A binder for this bacterial peptidase C39-like domain-containing protein faces a site made largely of loops, where hydrophobic side chains lie among charged ones and exposed backbone. The chemical problem is to cover the greasy patches while giving buried polar groups suitable partners.

Target sequence: MLNTKILDVPYLTQPTPITCQSTCLKMYAKYLEQKLQMSSLGAEKTVQEIWKEINEDPNRPSKVRNSYDNFSWWLQKYFGPRRFEVKSSRSVDEAIQLIVHYIDHGYPVMVSTNHSRTDGHIILVIGYENFEPSMSSRAVKFVCHDPYGKFNPGLKSKLFGKRRFDTGMSLATGGEIGPGKGLRYDYDAIRRVRHDKHSSGTYFLVSAQLAS

Starting design, a 94-residue minibinder: SELEDLKELADGLNEAFLEELKKLSKKNGKDYYDFISSDYSDEAMAEYESNLKKEAKKKLDIYSKEVGPSPEAEKVVDDFFKRLRAFGLIRSLR

The two are predicted to dock like this:
């Protein structure tokens, strides 16, 4: 039996090429306030304010760009201590099971994707389709919000060089409409691939700390 | 279509931004994703901003030549700089 679950997470486009992580946090915060009725100043933060906090707050856990510890820390700052976690796995099957588990409990998952114009890109998993609970679940499709847009490496540029994303007209800050809403990606698309880093091929997951 | 051409302009501006930010960061031994404006001298920021403004003008000129003059294209460029300023990725000037 194939299972499907998709969370009603509001979509936002990222305002600059380097704010994917802060935009995913904004979408997460809006969802937490709306769906889980968690009162939070975090949901009122702009993408700009979130960007400044994760990069400049002296209490942030890491000065390293795209540190997943900063993402869970930010969520905990506004939604409660010990409520969010970072997990990693080199096992495809374990990663699939973890993501499905988080979604089943109503929590989106921040992940790295190999669909990037840069050395890294963060997107938000909001659901899954075609999950088989039996041994192999690799036919699963993850439903994702990509705040940059829809990855399409075959796009041609007539005027300004090669494009890799269909970004739509909502490139202005805070757009709620765009081609990156609800994309269907397989398990391999949401795995970190960074040709200059030791962590290539690893799944990194930021989501709620759930009781076992 | 005009919509597709506007998307190309916006994407080109974003690429120009990434290239200029990488140059600024490399010259200063920093990671461009960890950008904080106050870590850079006035001279370094001015060069980076001047280069970016020049690249944006080139792209708008190409758009005007190949597609035609367009208030929408001008708005794309204006909105691009407003976003960068709002995020402190360029400094406010009087």
């Amino acid at each position: 039996m194939l299972n499907t679950k998709i969370l009603d997470v509001p979509y936002l486009t990222q305002p600059t090429p380097i704010t994917c992580q802060s935009t995913c946090l904004k979408m997460y915060a809006k969802y937490l306030e709306q769906k889980l009725q968690m009162s939070s100043l975090g949901a009122e933060k702009t993408v700009q304010e979130i960007w400044k906090e994760i990069n400049e707050d002296p209490n942030r856990p890491s000065k390293v760009r795209n540190s997943y510890d900063n993402f869970s820390w930010w969520l905990q700052k506004y939604f409660g201590p010990r409520r969010f976690e970072v997990k990693s796995s080199r096992s495809v099957d374990e990663a699939i099971q973890l993501i499905v588990h988080y979604i089943d409990h109503g929590y989106p998952v921040m992940v790295s994707t190999n669909h990037s114009r840069t050395d890294g890109h963060i997107i938000l998993v909001i659901g899954y389709e075609n999950f088989e609970p039996s041994m192999s679940s690799r036919a699963v499709k993850f439903v994702c919000h990509d705040p940059y847009g829809k990855f399409n490496p075959g796009l041609k540029s007539k005027l300004f060089g090669k494009r890799r994303f269909d970004t739509g007209m909502s490139l202005a800050t805070g757009g709620e409409i765009g081609p990156g809403k609800g994309l269907r990606y397989d398990y391999d698309a949401i795995r970190r691939v960074r040709h200059d880093k030791h962590s290539s091929g690893t799944y990194f997951l930021v989501s709620a700390q759930l009781a076992s | 279509s005009e919509l597709e051409d506007l998307k190309e302009l916006a994407d080109g501006l974003n690429e120009a931004f990434l290239e200029e930010l990488k140059k600024l960061s490399k010259k200063n031994g920093k990671d461009y994703y960890d950008f904080i404006s106050s870590d850079y001298s006035d001279e370094a920021m001015a060069e980076y901003e001047s280069n970016l403004k020049k690249e944006a003008k080139k792209k708008l000129d190409i758009y005007s030549k190949e597609v035609g003059p367009s208030p929408e294209a001008e708005k794309v460029v204006d909105d691009f700089f407003k976003r960068l300023r709002a995020f402190g990725l360029i400094r406010s000037l009087r």

All structures and binding outcomes here come from computation, and none has been measured. Each mutant is ranked on predicted binding against the reference, the best design so far. Substituted residues always belong to the binder, and the partners they touch belong to the target.

## Mutant 1

Q: Glu8, in helix 1, hydrogen-bonds to the target's Ser157 and the backbone of Lys158 and Leu159. Ile62 touches target Phe160, and Arg83 hydrogen-bonds to the backbone of Pro15 and Leu171. What does E8F/I62M/R83Y do?

A: It ranks far lower, with no reliable pose. Phenylalanine cannot make the glutamate's hydrogen bonds, but any of the substitutions could contribute.

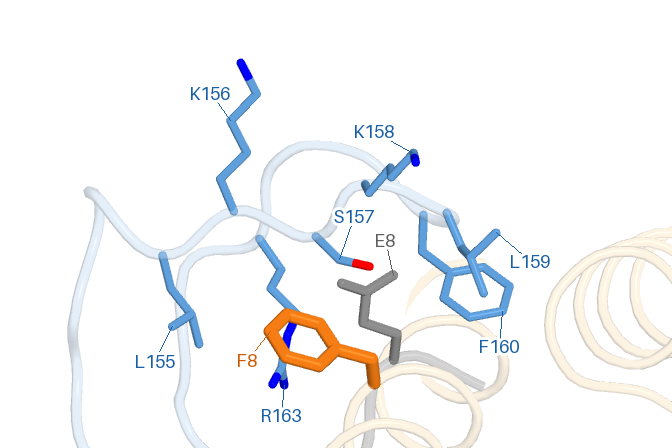
E8F beside target Ser157 to Phe160, with the old side chain gray, the new one orange and target residues blue. The close-ups each come from a single predicted structure, whose polar contacts are dashed; the discussion ignores those that don't recur across predictions.

## Mutant 2

Q: Leu6 rests on target Met169 and Lys59 on Phe160, while Leu84 has no steady partner. How does L6E/K59Y/L84F fare?

A: It ranks about level, and the reference stays. Glu6 leaves Met169, Tyr59 still touches Phe160, and Phe84 reaches Thr16 and Pro17. Gains and losses may cancel.

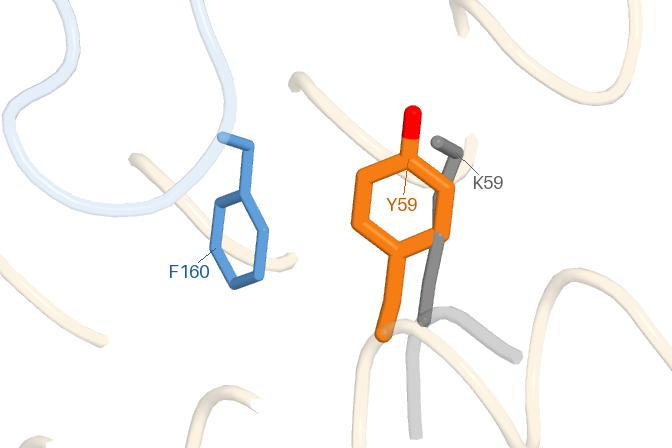
K59Y beside target Phe160.

## Mutant 3

Q: Asp11 forms a salt bridge with target Arg163 and a hydrogen bond with Thr167. Leu6 touches Met169, and Glu8 grips the Ser157 loop. What follows from L6W/E8Y/D11Y?

A: The mutant ranks far lower and has no dependable placement. Bulky rings probably suit the acids' polar surroundings poorly.

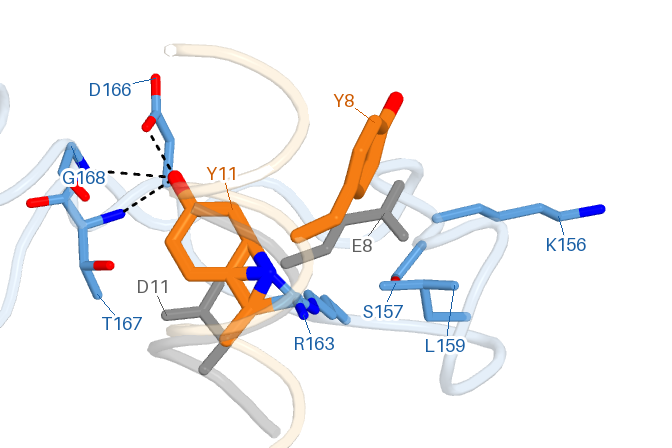
E8Y and D11Y near target Ser157, Arg163 and Thr167.

## Mutant 4

Q: Asp5 grazes target Leu159, Gly12 has no steady contact, and Arg83, in helix 3, bonds to target backbone. Where does D5E/G12N/R83E land?

A: It ranks far lower, without a trustworthy pose. Glutamate cannot donate hydrogen bonds to backbone carbonyls as arginine can, which is one possible cause.

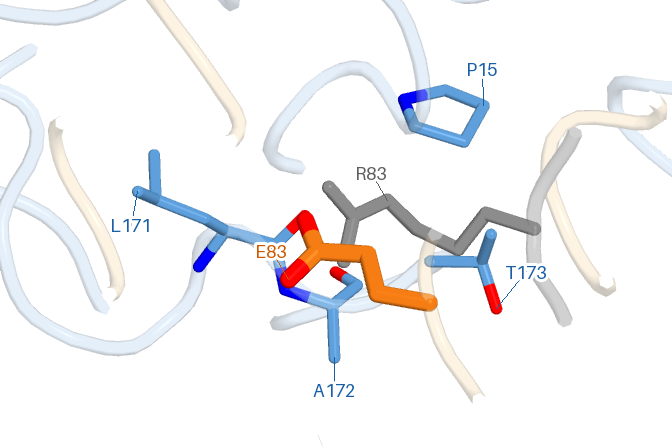
R83E laid onto the reference pose, near target Pro15 and Leu171.

## Mutant 5

Q: Glu15 pairs with target Arg117, Leu6 touches Met169, and Glu8 bonds to the Ser157 loop. What happens with L6F/E8F/E15L?

A: This mutant ranks lower. Phe8 lies against target Leu155 to Ser157, Phe160 and Arg163, Phe6 has no steady partner, and Leu15 only brushes Arg117. The new packing apparently cannot repay the lost polar bonds. Since a pose survives here, E8F alone may not explain mutant 1.

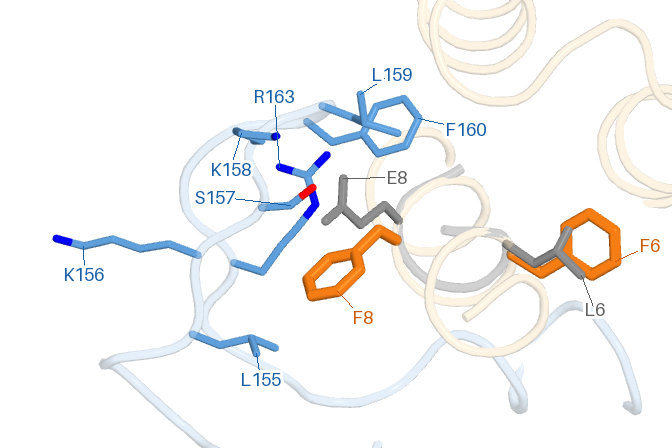
E8F and L6F with target Leu155 to Phe160 and Arg163.

## Mutant 6

Q: Leu3 contacts target Met169, Leu9 contacts Phe160, and Asp11 pairs with Arg163. How does L3Y/L9Q/D11Y compare?

A: It ranks far lower, and no pose is convincing. Removing the salt bridge while putting a polar group against Phe160 may be too costly.

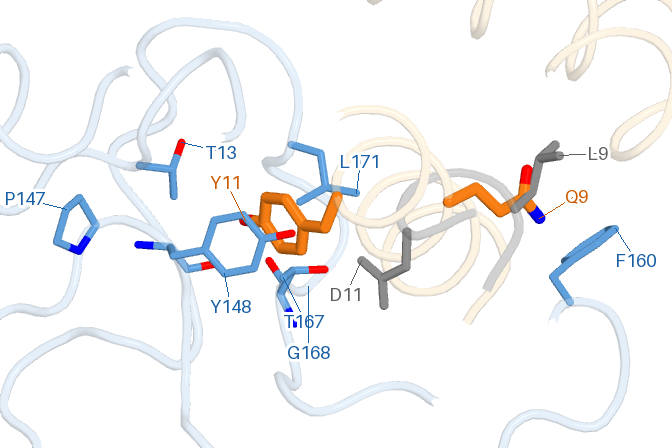
D11Y and L9Q laid onto the reference pose, near target Tyr148, Phe160 and Thr167.

## Mutant 7

Q: Glu15 bridges to target Arg117, Tyr63 skims Leu159 and Phe160, and Leu84 has no steady partner. What does E15Q/Y63W/L84Q bring?

A: A lower rank. Gln15 touches Arg117 without the charge pairing, Trp63 meets Leu159, and Gln84 grazes Pro15 and Thr16. The binder's Asp11 also loses its bond to Thr167, so weakened polar contacts may be responsible.

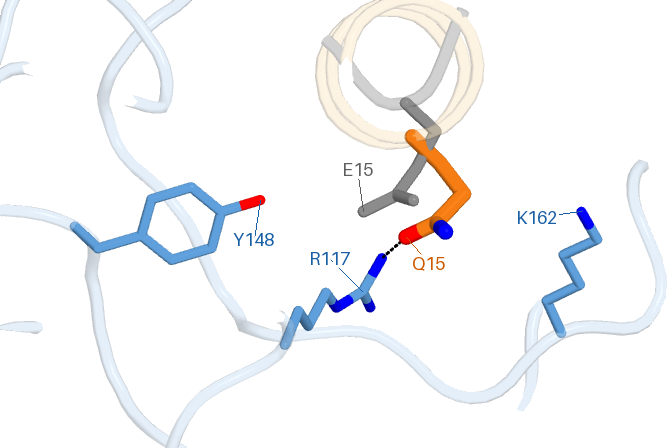
E15Q with target Arg117, Tyr148 and Lys162.

## Mutant 8

Q: In the loop after helix 1, Tyr33 touches target Ile18 and Arg65 and hydrogen-bonds to Thr118, while Ile36 grazes Glu56. Lys27 has no steady contact. What comes of K27A/Y33S/I36K?

A: It ranks far higher and becomes the reference. The backbone of Ser33 hydrogen-bonds to Arg65, Lys36 meets Asn55 despite the like charge of nearby Arg60, and Ala27 stays clear of the target. The smaller serine may let the loop settle closer, though no substitution is tested alone.

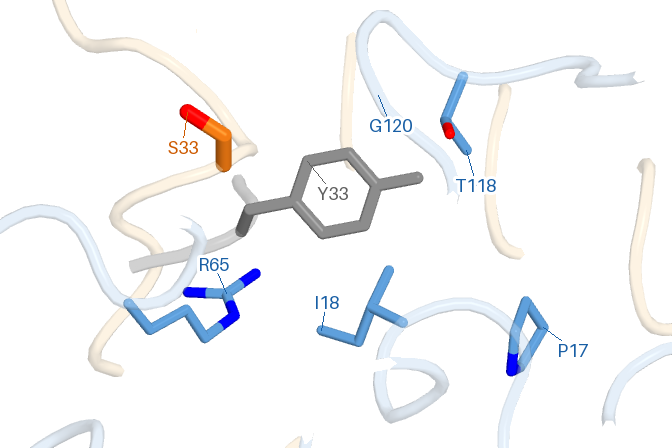
Y33S among target Ile18, Arg65 and Thr118.

## Mutant 9

Q: Glu72 and Arg85 in helix 3, and Ile90 beyond it, have no steady target contacts. What is the effect of E72K/R85L/I90V?

A: The mutant ranks higher, and these substitutions are carried forward too. None of the new side chains has a steady partner, though the binder's Ser33 gains a backbone-to-backbone bond with target Arg65. Direct contacts do not explain the gain, which may be conformational.

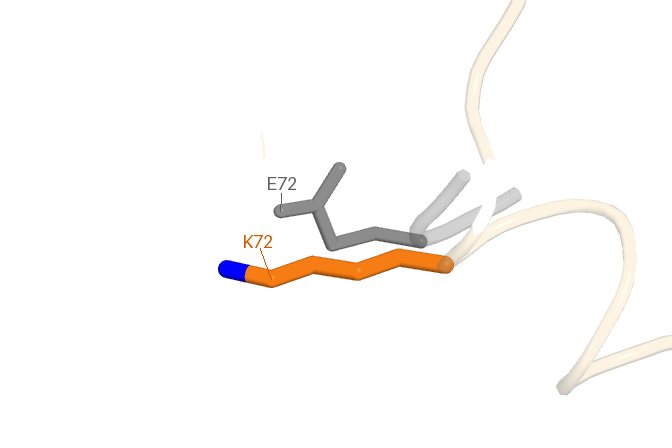
E72K, with no target residue close enough to draw.

## Mutant 10

Q: Ser33 holds target Arg65 through its backbone, Arg83 bonds to the backbone of Pro15, and Leu84 brushes Thr16. How does S33Y/R83Y/L84Y do?

A: It ranks far lower. Tyr33 reaches Thr118 and Gly120 but gives up Arg65, Tyr83 touches Pro15 without the hydrogen bond, and Tyr84 covers Thr16 and Pro17. The binder's Tyr32 and Phe35 lose backbone bonds as well, suggesting that the loop fits less well.

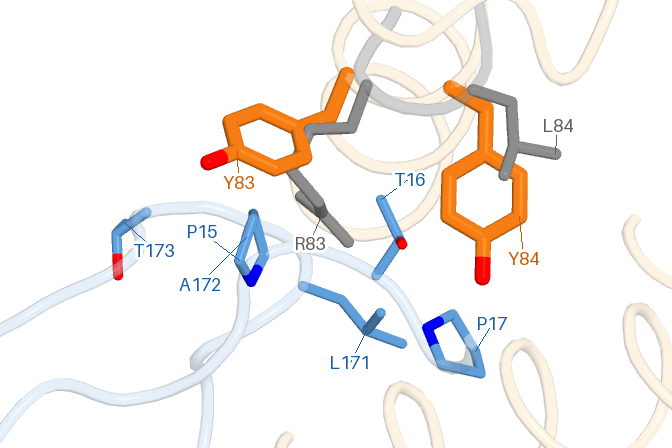
R83Y and L84Y near target Pro15, Thr16 and Pro17.

## Mutant 11

Q: In the current reference, Glu8 bonds to target Ser157 and the backbone from Lys158 to Phe160. Phe17 covers Pro17 and Ile18, and the backbone of Ala86 bonds to Gln48. What about E8V/F17Q/A86S?

A: It ranks far lower and lacks a credible pose. Valine cannot accept the loop's hydrogen bonds, and glutamine probably covers the hydrophobic patch poorly.

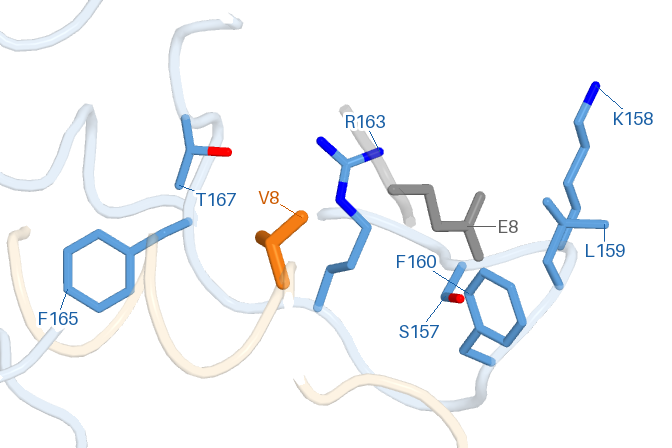
E8V laid onto the reference pose, beside target Ser157 to Phe160.

## Mutant 12

Q: Phe87 nestles among target Pro15, Thr16, Thr19, Val47, Gln48 and Trp51. Glu66 touches Leu159, and Lys22 skims Arg117. Where does K22Y/E66D/F87Y stand?

A: It ranks far lower. Tyr87 bonds to the backbone of Gln48 but loses Val47 and its own backbone bond to Trp51. Asp66 hardly reaches Leu159, and Tyr22 has no steady partner. The added hydroxyl may unseat the ring.

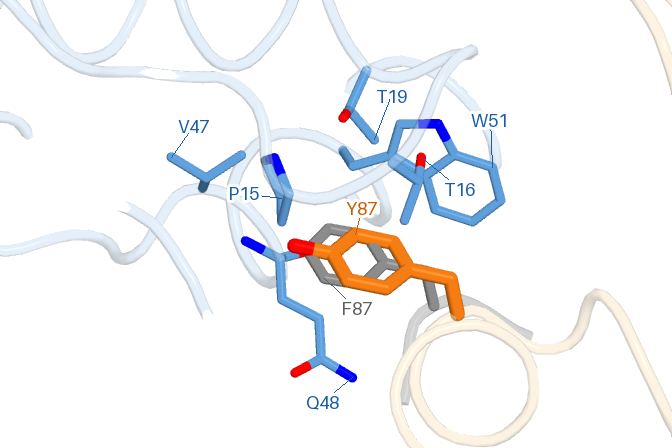
F87Y among target Pro15, Val47, Gln48 and Trp51.

## Mutant 13

Q: Asp11 now hydrogen-bonds to target Tyr148. Leu18 touches Pro17, Arg117 and Thr118, and Lys59 lies on Phe160. What does D11H/L18K/K59D give?

A: A far lower rank. His11 trades Tyr148 for Phe160, Arg163 and the backbone of Lys162. Lys18 keeps only Pro17, and Asp59 still meets Phe160. Removing an acid and adding a lysine probably suits this basic stretch of the target badly.

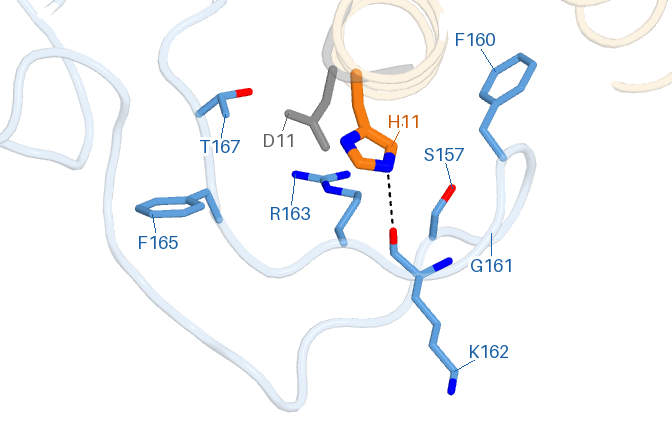
D11H near target Phe160, Lys162 and Arg163.

## Mutant 14

Q: Glu8 bonds to the target's Ser157 loop, Leu9 touches Phe160, and Leu18 touches Pro17, Arg117 and Thr118. How does E8Q/L9F/L18F turn out?

A: The mutant ranks lower. Both phenylalanines keep the leucines' partners, but Gln8 merely rests on Ser157 and Arg163, without the hydrogen bonds. This suggests that the loop needs a carboxylate, for which a similar shape is no substitute.

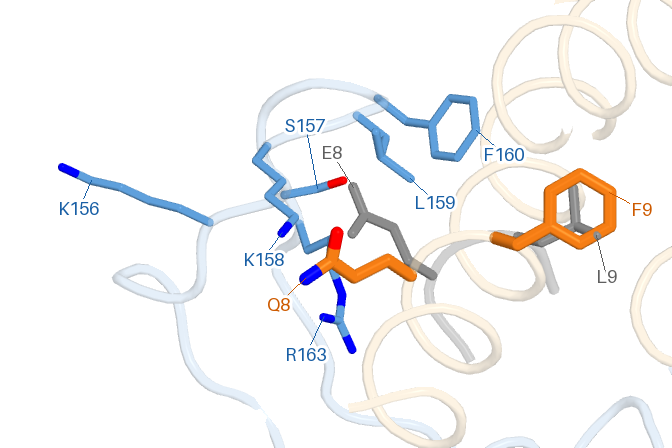
E8Q and L9F beside target Ser157 to Phe160 and Arg163.

## Mutant 15

Q: Asp11 bonds to target Tyr148, Lys59 touches Phe160, and Arg83 bonds to the backbone of Pro15. What results from D11Q/K59L/R83L?

A: It ranks far lower, and the pose shifts. Leu59 keeps Phe160, but Gln11 makes only glancing contacts and Leu83 has no steady partner. Salt bridges to target Lys158 and Asp166 also vanish. Losing polar anchors on separate helices plausibly lets the binder slide.

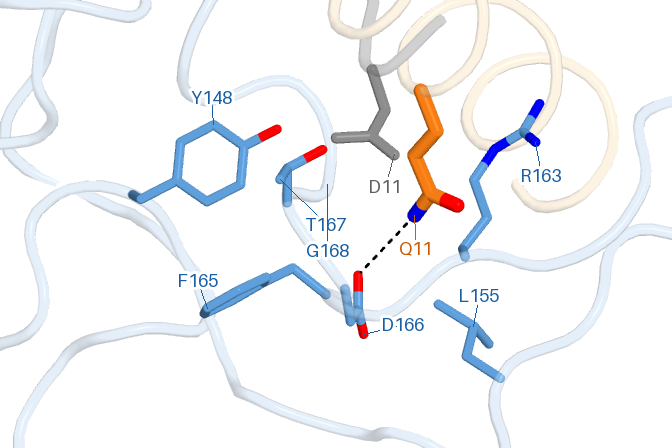
D11Q near target Tyr148, Arg163 and Thr167.

## Mutant 16

Q: Glu8 grips the target's Ser157 loop, Glu66 lies against Leu159, and Arg83 bonds to Pro15. How does E8R/E66F/R83E perform?

A: It ranks far lower, with no reliable placement. The charge reversals probably set a hydrogen-bond donor against backbone NH groups and an acceptor against a carbonyl.

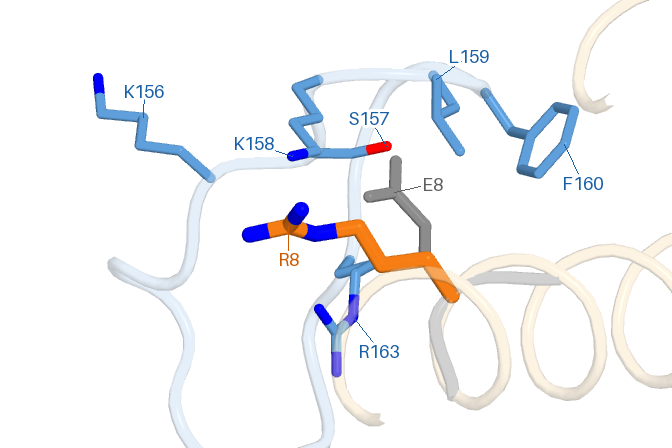
E8R laid onto the reference pose, near target Ser157 to Phe160 and Arg163.

## Mutant 17

Q: Asp11 bonds to target Tyr148, Leu21 grazes Ile18, and Phe87 fills the pocket by Trp51. What does D11P/L21F/F87M do?

A: This mutant ranks far lower and finds no dependable pose. Proline probably distorts helix 1, and methionine may fill the pocket less well than a flat ring.

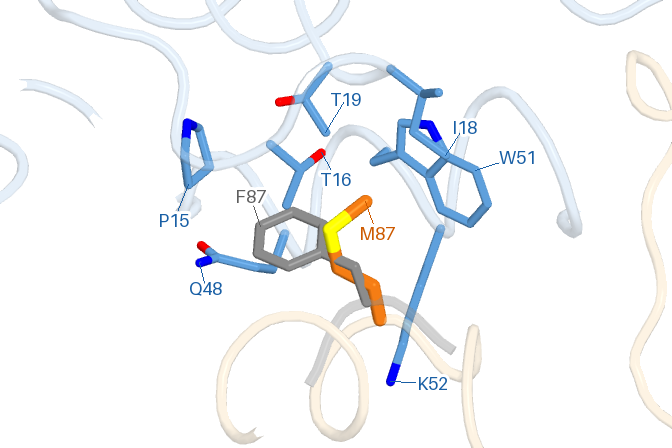
F87M near target Pro15, Gln48 and Trp51.

## What the target wants

The best design overall is mutant 9, which carries K27A/Y33S/I36K/E72K/R85L/I90V. It ranks far higher than the start and has a confidently predicted interface.

Final sequence: SELEDLKELADGLNEAFLEELKKLSKANGKDYSDFKSSDYSDEAMAEYESNLKKEAKKKLDIYSKEVGPSPKAEKVVDDFFKRLLAFGLVRSLR

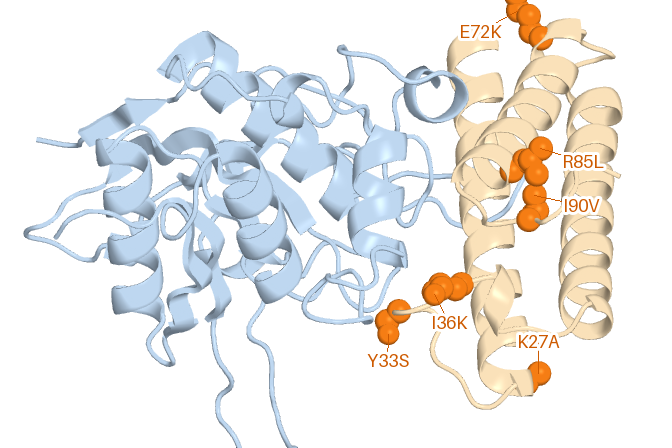
The final complex, with the target pale blue, the binder pale orange and side chains that differ from the start as orange spheres.

Because substitutions always come in groups, each position's role is an inference. On binder helix 1, the predictions favor glutamate at 8, whose carboxylate holds the target's Ser157 to Phe160 loop, and aspartate at 11, near target Tyr148. On helix 3 they favor arginine at 83, bonding to the backbone of target Pro15, and phenylalanine at 87, in the pocket by target Val47 and Trp51. Every mutant that alters one of these ranks lower.

Around them, the predictions favor hydrophobic cover from binder Leu9 on target Phe160, and from Phe17 and Leu18 around target Pro17. Binder position 59 appears to tolerate either lysine or tyrosine against Phe160. The loop from binder position 32 to 36 does best with a small serine at 33 and its backbone bonded to target Arg65 and Asn55.

The predictions argue against trading the polar anchors for bulky rings, neutralizing or reversing their charges, putting proline in helix 1, or adding a hydroxyl to the ring at 87.